# Fitting an antibody to a DUF3276 family protein

The surface this antibody Fv covers is a patch of strands and adjoining loop, where arginines sit beside nonpolar side chains. It belongs to a DUF3276 family protein from the Bacteroidota/Chlorobiota group.

Target sequence: MEALMPNTNSLYSTMVRAGRTTYFVDVKEAKNGNKYLSISENRINGDEKKRTTVRVFGESIPEFKKAVEDAAAAVAS

Starting antibody: VH: QVELVQSGAEVKKPGESLKISCKGSGYTFTSTYIGWVRQAPGKGLEWMGEIYLGSSDTEYSPSFQGQVTISADKSISTAYLQWSSLKASDTAMYYCARSGRTIPAFDYWGQGTLVTVSS VL: DIALTQPASVSGSPGQSITISCTGTSSDVGDYMGVSWYQQHPGKAPKLMIYEDKPGSSGVSNRFSGSKSGNTASLTISGLQAEDEADYYCSSYIISKGIWVFGGGTKLTVL

Modelled complex:
């Protein structure tokens, strides 16, 4: 599925452009109906494309959010 | 308040070089894109390319790749559009426009720079 | 080959509603985060009116609304007024190619 993901299950989609890298932050629905956070990095370099995706499921969202907030604060300091 | 101020009108001859500018103020310049849009007399808007001010990465429309150079000087919050050798067909109004990283739209525009190239 | 197709002109009378269409010519248009609409009066810079299906910036009248279905986005202007007479452009950022495309423009005449 990493090579092809169904777009029909996206419930919320955002992007963050950063030059030749684009980050996608989406909410998708798994086959069992559970929602999950999908974070993707899409990098385009000439004809070469690379996409890496991380999925974070519902029970992990609170701790994942906190971890990201703390990491972001450390980057800004 | 966000403002984009462009350099003044230019009258040039074919074969001359030109560099026009777009200075941004009232926002964090390095967290946005500046795009360049051409409008030939009586014609529509054409996206020429853009620069991401965070990394200086550029992207060009296929129609303009190799025809112009887009650059920036972050220390003075200014983006540039540059020709090494102007043609009569370069006669047009040139706009700079800001776009954000998460909002896919040109939310603020410069006043335009009219470039006239004639023998 | 990516293009956004708009009608060359539309017209309406004061108080009427009109719709301007913007249709993608390939499936690559579906790889974007939305369509934005710009109003341009003669001799002036374009102004962002709508992005996606949301109202534009805080200066934009709620008479302007956007929608889309498939590869077609629509700008609707209700309660048409004389000052709405202008050229209108749609635009889209094409994620798969990293470029922007503008539609050819629509001249709106208020009769």
């Amino acid at each position: 599925m990493e090579a092809l993901m169904p777009n029909t299950n996206s419930l919320y989609s955002t992007m963050v452009r950063a030059g030749r890298t684009t980050y996608f932050v989406d909410v998708k629905e798994a086959k069992n109906g559970n929602k999950y956070l999908s974070i993707s990095e899409n990098r385009i370099n000439g004809d070469e494309k690379k996409r890496t995706t991380v999925r974070v499921f519902g029970e992990s969202i609170p701790e994942f959010k906190k971890a990201v907030e703390d990491a972001a604060a450390a980057v800004a300091s | 308040q966000v403002e984009l101020v462009q350099s003044g009108a230019e009258v040039k001859k074919p074969g001359e070089s030109l560099k026009i500018s777009c200075k941004g103020s009232g926002y964090t310049f390095t967290s946005t894109y500046i795009g360049w849009v051409r409008q030939a007399p009586g014609k529509g808007l054409e996206w020429m390319g853009e620069i991401y001010l965070g990394s200086s990465d550029t992207e060009y429309s296929p129609s303009f790749q190799g025809q112009v150079t887009i650059s920036a000087d972050k220390s003075i919050s200014t983006a540039y559009l540059q020709w090494s050798s102007l043609k009569a067909s370069d006669t047009a109004m040139y706009y700079c426009a800001r776009s954000g990283r998460t909002i896919p739209a040109f939310d603020y525009w410069g006043q335009g720079t009219l470039v006239t190239v004639s023998s | 080959d990516i293009a956004l197709t708009q009608p060359a002109s539309v017209s309406g009378s004061p108080g009427q509603s009109i719709t301007i269409s913007c249709t993608g010519t390939s499936s690559d248009v579906g790889d974007y985060m939305g369509v934005s609409w710009y109003q341009q009066h003669p001799g002036k810079a374009p102004k962002l009116m709508i992005y996606e299906d949301k109202p534009g910036s805080s200066g934009v009248s709620n008479r302007f609304s956007g929608s889309k279905s498939g590869n077609t986005a629509s700008l609707t202007i209700s309660g048409l007024q004389a000052e709405d007479e202008a050229d209108y452009y749609c635009s889209s950022y094409i994620i798969s190619k990293g470029i922007w495309v503008f539609g050819g423009g629509t001249k709106l005449t208020v009769l």

Nothing here is measured; every structure and outcome is a computed prediction. Numbering is sequential along each chain. Antibody residues are marked heavy or light, and unmarked residues are the target's. Each candidate is built from and compared with the reference, the best design so far.

## The strand around R17

Heavy S55 grazes G19, while heavy R101, in CDR-H3, rests against V16 and hydrogen-bonds to the R17 backbone. What is the expected outcome of heavy S55->D + heavy R101->I?

Probably diminished binding. The candidate cannot be placed reliably on the target, so no contacts explain the loss.

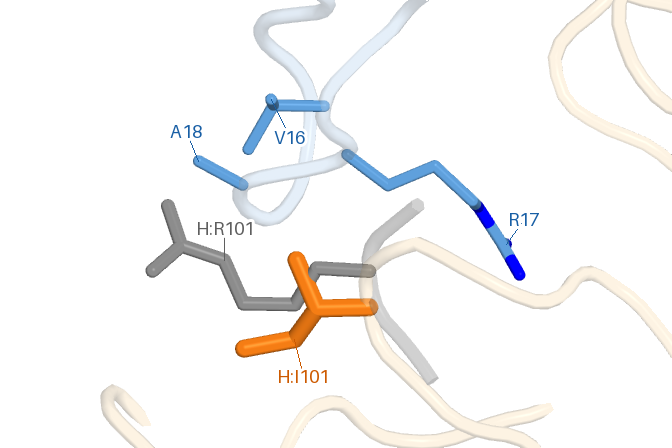
Heavy R101->I beside V16, R17 and A18, with the old side chain gray, the new one orange and the target blue. Here and below, any dashes link polar atoms that lie close in one sampled model; the text counts only contacts that most of the models share.

Light M33, in CDR-L1, lies against T14 and M15. Is it true that heavy R101->W + light M33->I binds less well than the reference?

True, according to the prediction, which finds no dependable pose. Either tryptophan's bulk or isoleucine's branching could be awkward beside this strand.

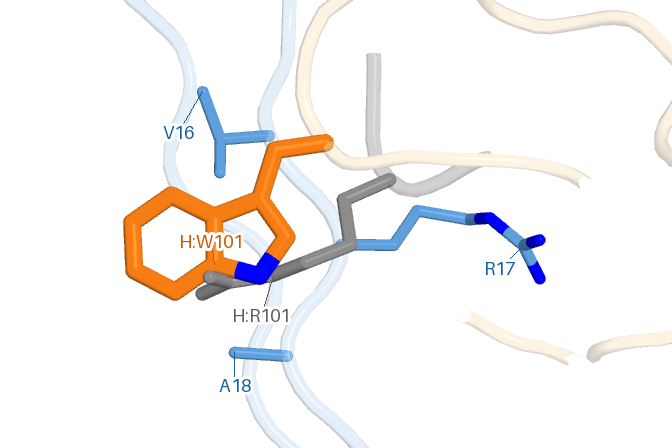
Heavy R101->W near V16, R17 and A18.

Heavy Y52 covers A18 and G19, the heavy G100 backbone hydrogen-bonds to R17, and light Y93 touches M15 and R17. What does heavy Y52->M + heavy G100->Y + light Y93->W do?

It impairs predicted binding and leaves the placement uncertain. Larger side chains may crowd R17.

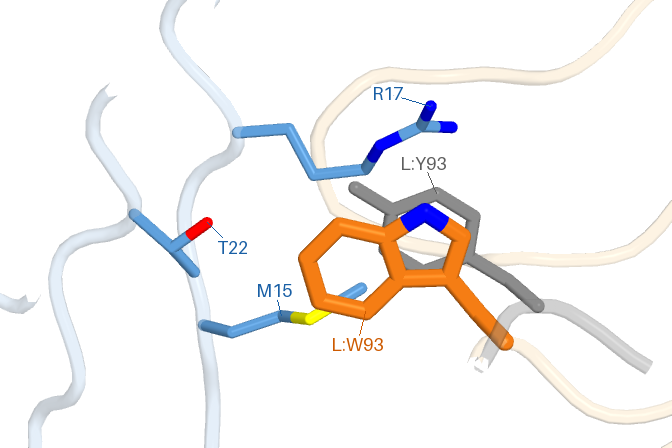
Light Y93->W with M15, R17 and T22.

Heavy Y33, in CDR-H1, leans on R17 and hydrogen-bonds to the G19 backbone. What happens if we go with heavy Y33->F + heavy R101->M + light M33->L?

Predicted binding is roughly unchanged, so the reference stays. In a shifted pose, heavy F33 touches R17 and G19 without the hydrogen bond. Heavy M101 keeps the backbone pairing and lies along V16, R17 and A18, while light L33 retains M15. Heavy D57 and heavy G100 lose hydrogen bonds, but light Y32 reaches F24 and D26, so gains may offset losses.

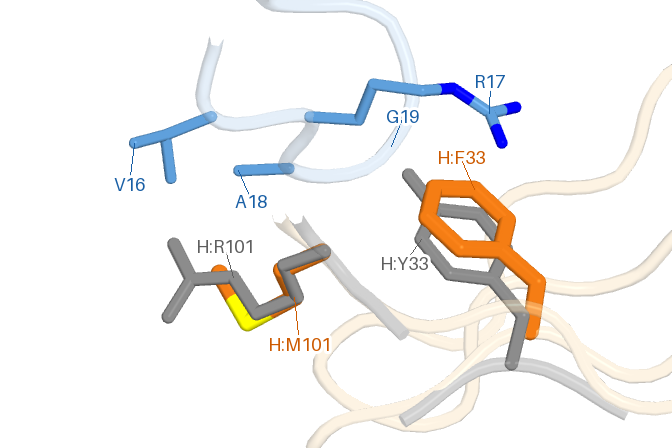
Heavy R101->M + heavy Y33->F along V16 through G19.

Suppose we introduce heavy Y33->Q + heavy G100->W + light M33->V, changing neighbors of R17 and M15. What happens to binding?

It is predicted to decrease, with no trustworthy pose. As with tyrosine earlier, there may be too little room for a ring at heavy position 100.

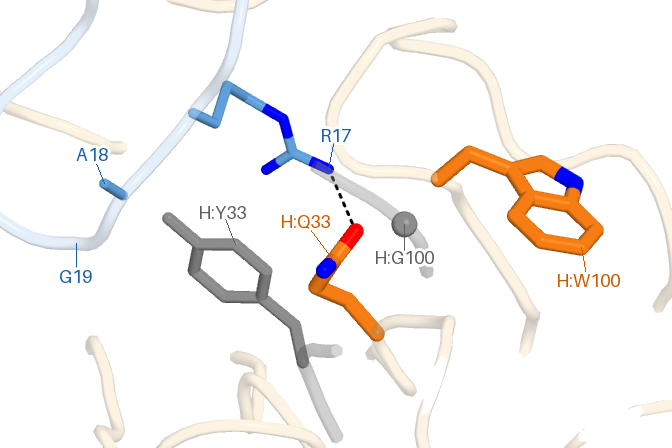
Heavy Y33->Q + heavy G100->W beside R17, A18 and G19.

## The arginines and their neighbors

Heavy E59, in CDR-H2, forms a salt bridge with R20, and heavy T102 touches V16. What should we expect from heavy Y33->M + heavy E59->W + heavy T102->A?

Probably much weaker binding. Without a credible pose, the costs of removing the ring, the charge and the threonine cannot be separated.

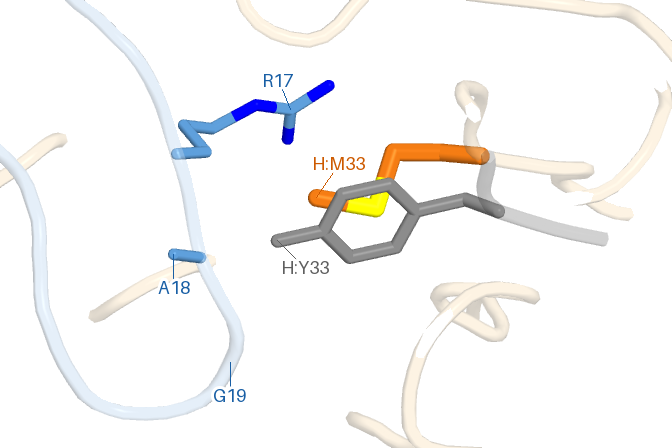
Heavy Y33->M near R17, A18 and G19.

Heavy E50 forms a salt bridge with R17, on the strand that heavy Y52 and light Y93 also touch. Is it true that heavy E50->K + heavy Y52->F + light Y93->T falls short of the reference?

True, predicted binding is far weaker. No reliable complex emerges, but a positive lysine plausibly repels the arginine that glutamate attracts.

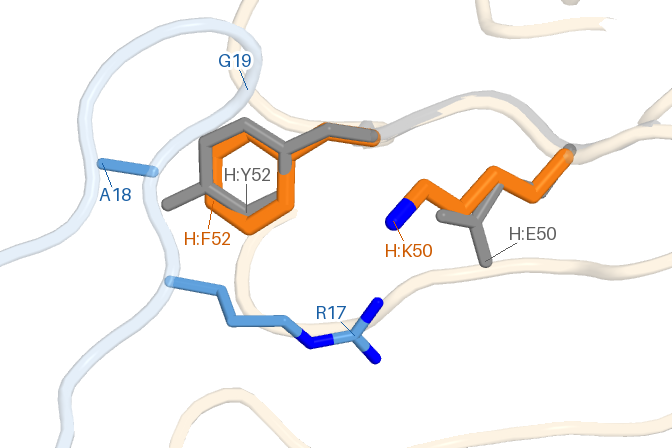
Heavy Y52->F + heavy E50->K laid onto the reference pose, with R17, A18 and G19.

Heavy D57 touches G19 and R20, hydrogen-bonding to the latter's backbone, and light W100 brushes R17. How does heavy D57->E + heavy R101->Y + light W100->Y affect binding?

It severely impairs modelled binding, leaving the pose unresolved. Together with the tryptophan candidate, this suggests that rings may suit heavy position 101 poorly.

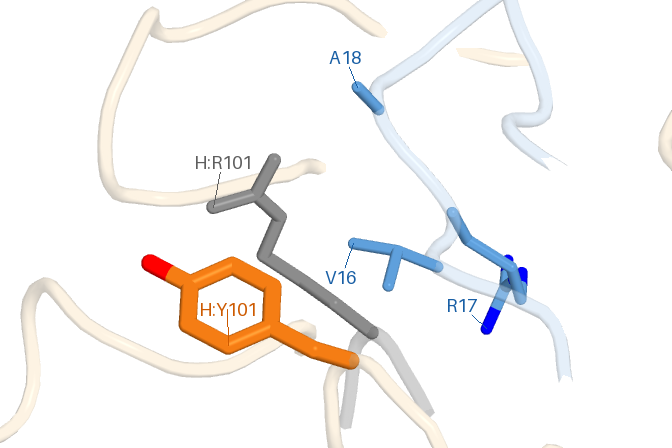
Heavy R101->Y beside V16, R17 and A18.

What if we go with heavy R101->I + heavy T102->Y + light M33->L, replacing residues that cover T14 through R17?

Predicted binding weakens, and the placement is doubtful. Light L33 also appears in the neutral candidate, so suspicion falls more on the heavy replacements.

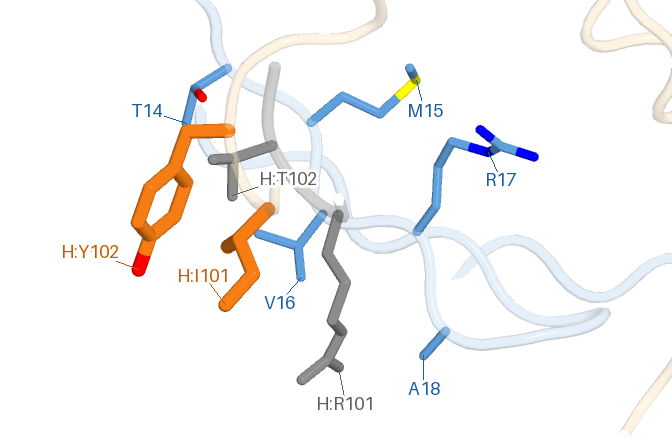
Heavy R101->I + heavy T102->Y along T14 through A18.

Suppose we introduce heavy D57->F + light W100->D, replacing the aspartate at G19 and R20 and the tryptophan skimming R17. What happens?

Predicted binding increases, and this candidate becomes the reference. Heavy F57 gives up the hydrogen bond but lies against G19, R20 and I44, while light D100 makes no lasting contact. A flat ring plausibly fits over glycine and the carbon stem of arginine, although either replacement could contribute.

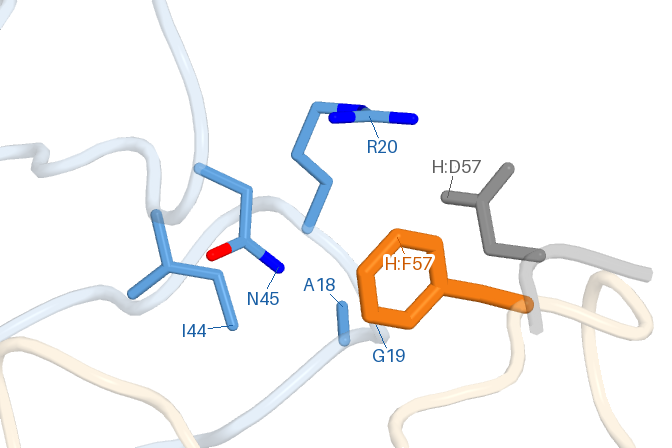
Heavy D57->F among G19, R20 and I44.

Heavy R101 now touches R17 and still bonds to its backbone. In CDR-L3, light I95 meets F24 and light G98 only just reaches I44. What is the expected outcome of heavy R101->Q + light I95->L + light G98->L?

Probably improved binding, and these replacements join the reference. Heavy Q101 keeps the backbone bonds and touches V16 as well as R17. Light L95 spans T22 and F24, and light L98 settles against R20 and I44. Broader nonpolar contact is a likely reason for the shared gain.

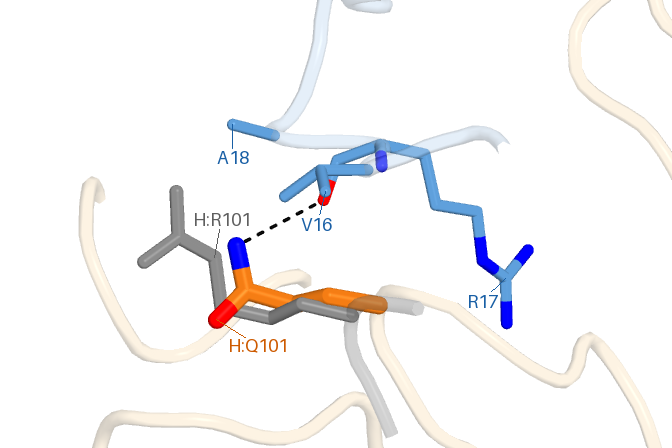
Heavy R101->Q with V16, R17 and A18.

## From the target's N-terminus to the R20 loop

In this reference, light Y32 rests on L4, light Y93 on M15 and R17, and heavy Q101 on V16 and R17. Is it true that heavy Q101->I + light Y32->F + light Y93->F binds less well?

True, as modelled. Heavy I101 keeps only the backbone pairing, and light F93 loses M15. Light F32 now touches and bonds to A3, and heavy P104 meets R17, apparently too little to repay the thinner packing along the strand.

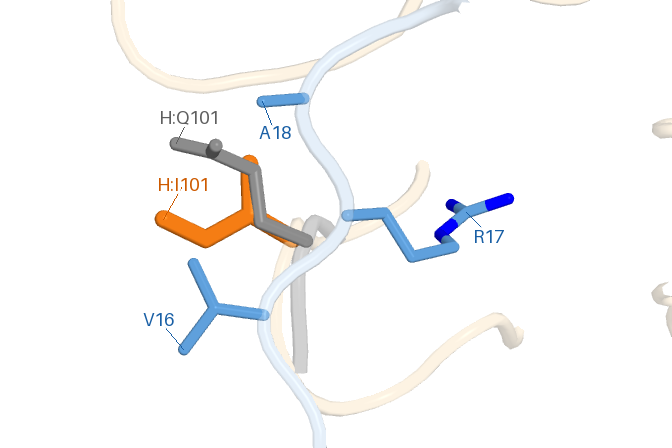
Heavy Q101->I next to V16, R17 and A18.

Heavy Y52 covers A18 and G19, heavy S99 hydrogen-bonds to R17, and light L98 contacts R20 and I44. What does heavy Y52->K + heavy S99->G + light L98->I do?

It greatly impairs predicted binding, with no convincing pose. Added positive charge near the arginines and the loss of serine's hydroxyl are both plausible causes.

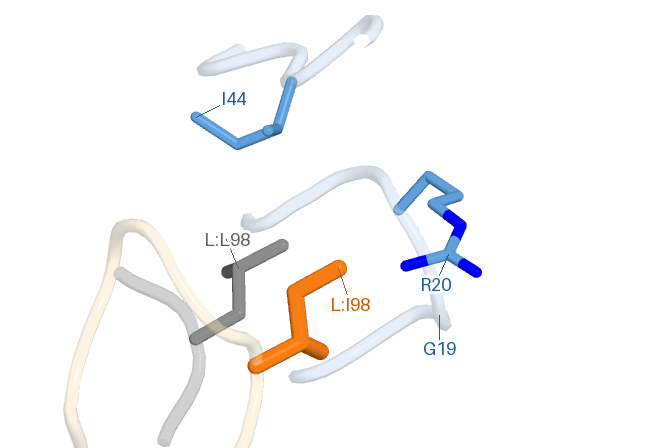
Light L98->I near G19, R20 and I44.

Heavy F57 now lies over G19 and R20, light Y32 over L4, and light M33 over M15. What happens if we go with heavy F57->Y + light Y32->V + light M33->F?

Computed binding gets weaker. Heavy Y57 and light F33 keep their partners, but the pose shifts and light V32 moves to M15 and F24. Heavy P104 and light Y93 lose M15, which may outweigh new contacts elsewhere.

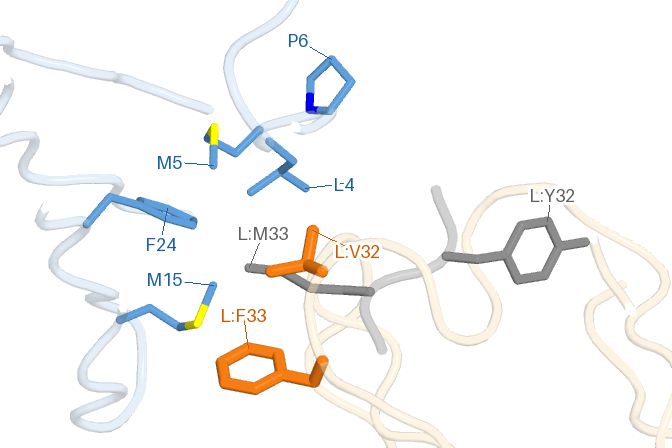
Light M33->F + light Y32->V among L4, M15 and F24.

Light V35 also touches L4. Suppose we introduce heavy F57->H + light V35->N + light Y93->N; what happens to binding?

It is expected to decrease. Heavy H57 stays on G19 and R20, but light N35 loses steady contact, light N93 only grazes R17, and light L95 trades T22 for M15. Small polar side chains probably cover L4 and M15 poorly.

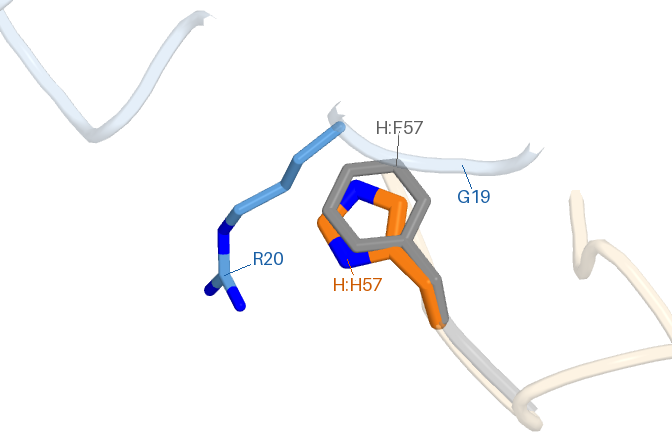
Heavy F57->H beside G19 and R20.

Light V29 makes glancing contact with M5, while heavy F57 covers G19 and R20. What should we expect from heavy F57->R + light V29->A?

Probably sharply diminished binding. Light A29 merely brushes A3, and heavy R57 brings positive charge close to R20. Repulsion is the likely cause, even though heavy E59 regains a salt bridge with R20 that the reference lacks.

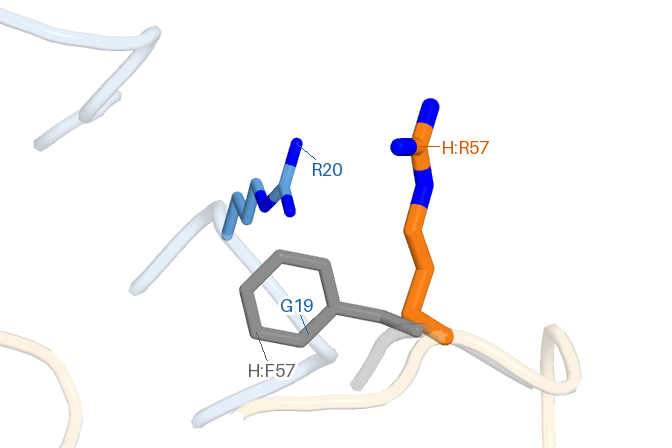
Heavy F57->R with G19 and R20.

In CDR-H3, heavy T102 skims M15 and V16, and heavy P104 sits against M15. Is it true that heavy T102->F + heavy P104->L binds less well than the reference?

True, in the prediction. Heavy F102 reaches T14 and heavy L104 touches M15 and R17, but the pose moves and heavy Q101 loses V16. Added bulk or the loss of proline's rigidity may reshape the loop.

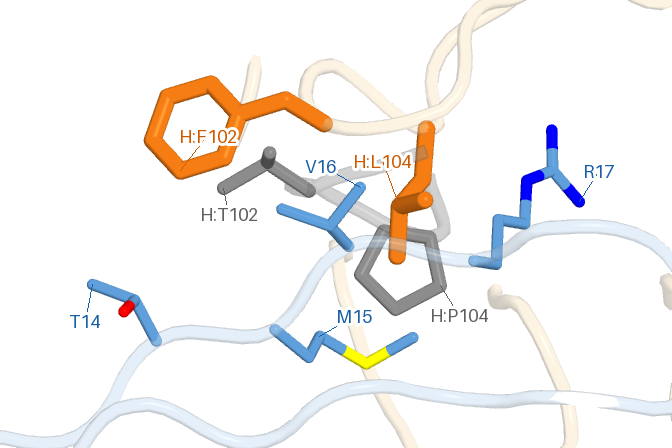
Heavy T102->F + heavy P104->L along T14 through R17.

## The whole interface

The best design carries heavy D57->F + heavy R101->Q + light I95->L + light G98->L + light W100->D. It is predicted to bind far better than the start, with moderate confidence in the interface.

Final antibody: VH: QVELVQSGAEVKKPGESLKISCKGSGYTFTSTYIGWVRQAPGKGLEWMGEIYLGSSFTEYSPSFQGQVTISADKSISTAYLQWSSLKASDTAMYYCARSGQTIPAFDYWGQGTLVTVSS VL: DIALTQPASVSGSPGQSITISCTGTSSDVGDYMGVSWYQQHPGKAPKLMIYEDKPGSSGVSNRFSGSKSGNTASLTISGLQAEDEADYYCSSYILSKLIDVFGGGTKLTVL

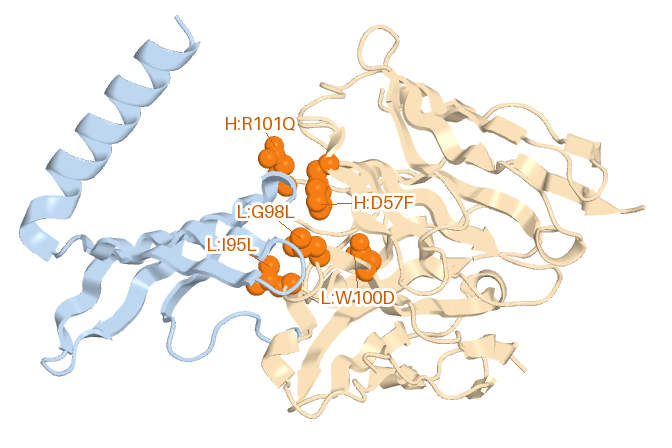
The final complex, with the target pale blue, the antibody pale orange and side chains that differ from the start as orange spheres.

Because no replacement is tested alone, preferences at single positions are inferences. The predictions favor surrounding R17 with an acid at heavy 50, a hydroxyl at heavy 99, glycine at heavy 100, and rings at heavy 33 and light 93. Heavy 101 pairs with the R17 backbone and seems to suit a flexible side chain such as glutamine.

Around that center, they favor nonpolar cover: tyrosine at heavy 52 over A18 and G19, phenylalanine at heavy 57 over G19 and R20, and leucines at light 95 and light 98 against F24 and I44. Heavy P104 and light M33 cover M15. Light Y32 and light V35 hold L4, while light K68, in the framework, forms a salt bridge with E2.

They disfavor positive charge at heavy 50, 52 or 57, large rings at heavy 100 through 102, isoleucine at heavy 101, and small polar side chains at light 93.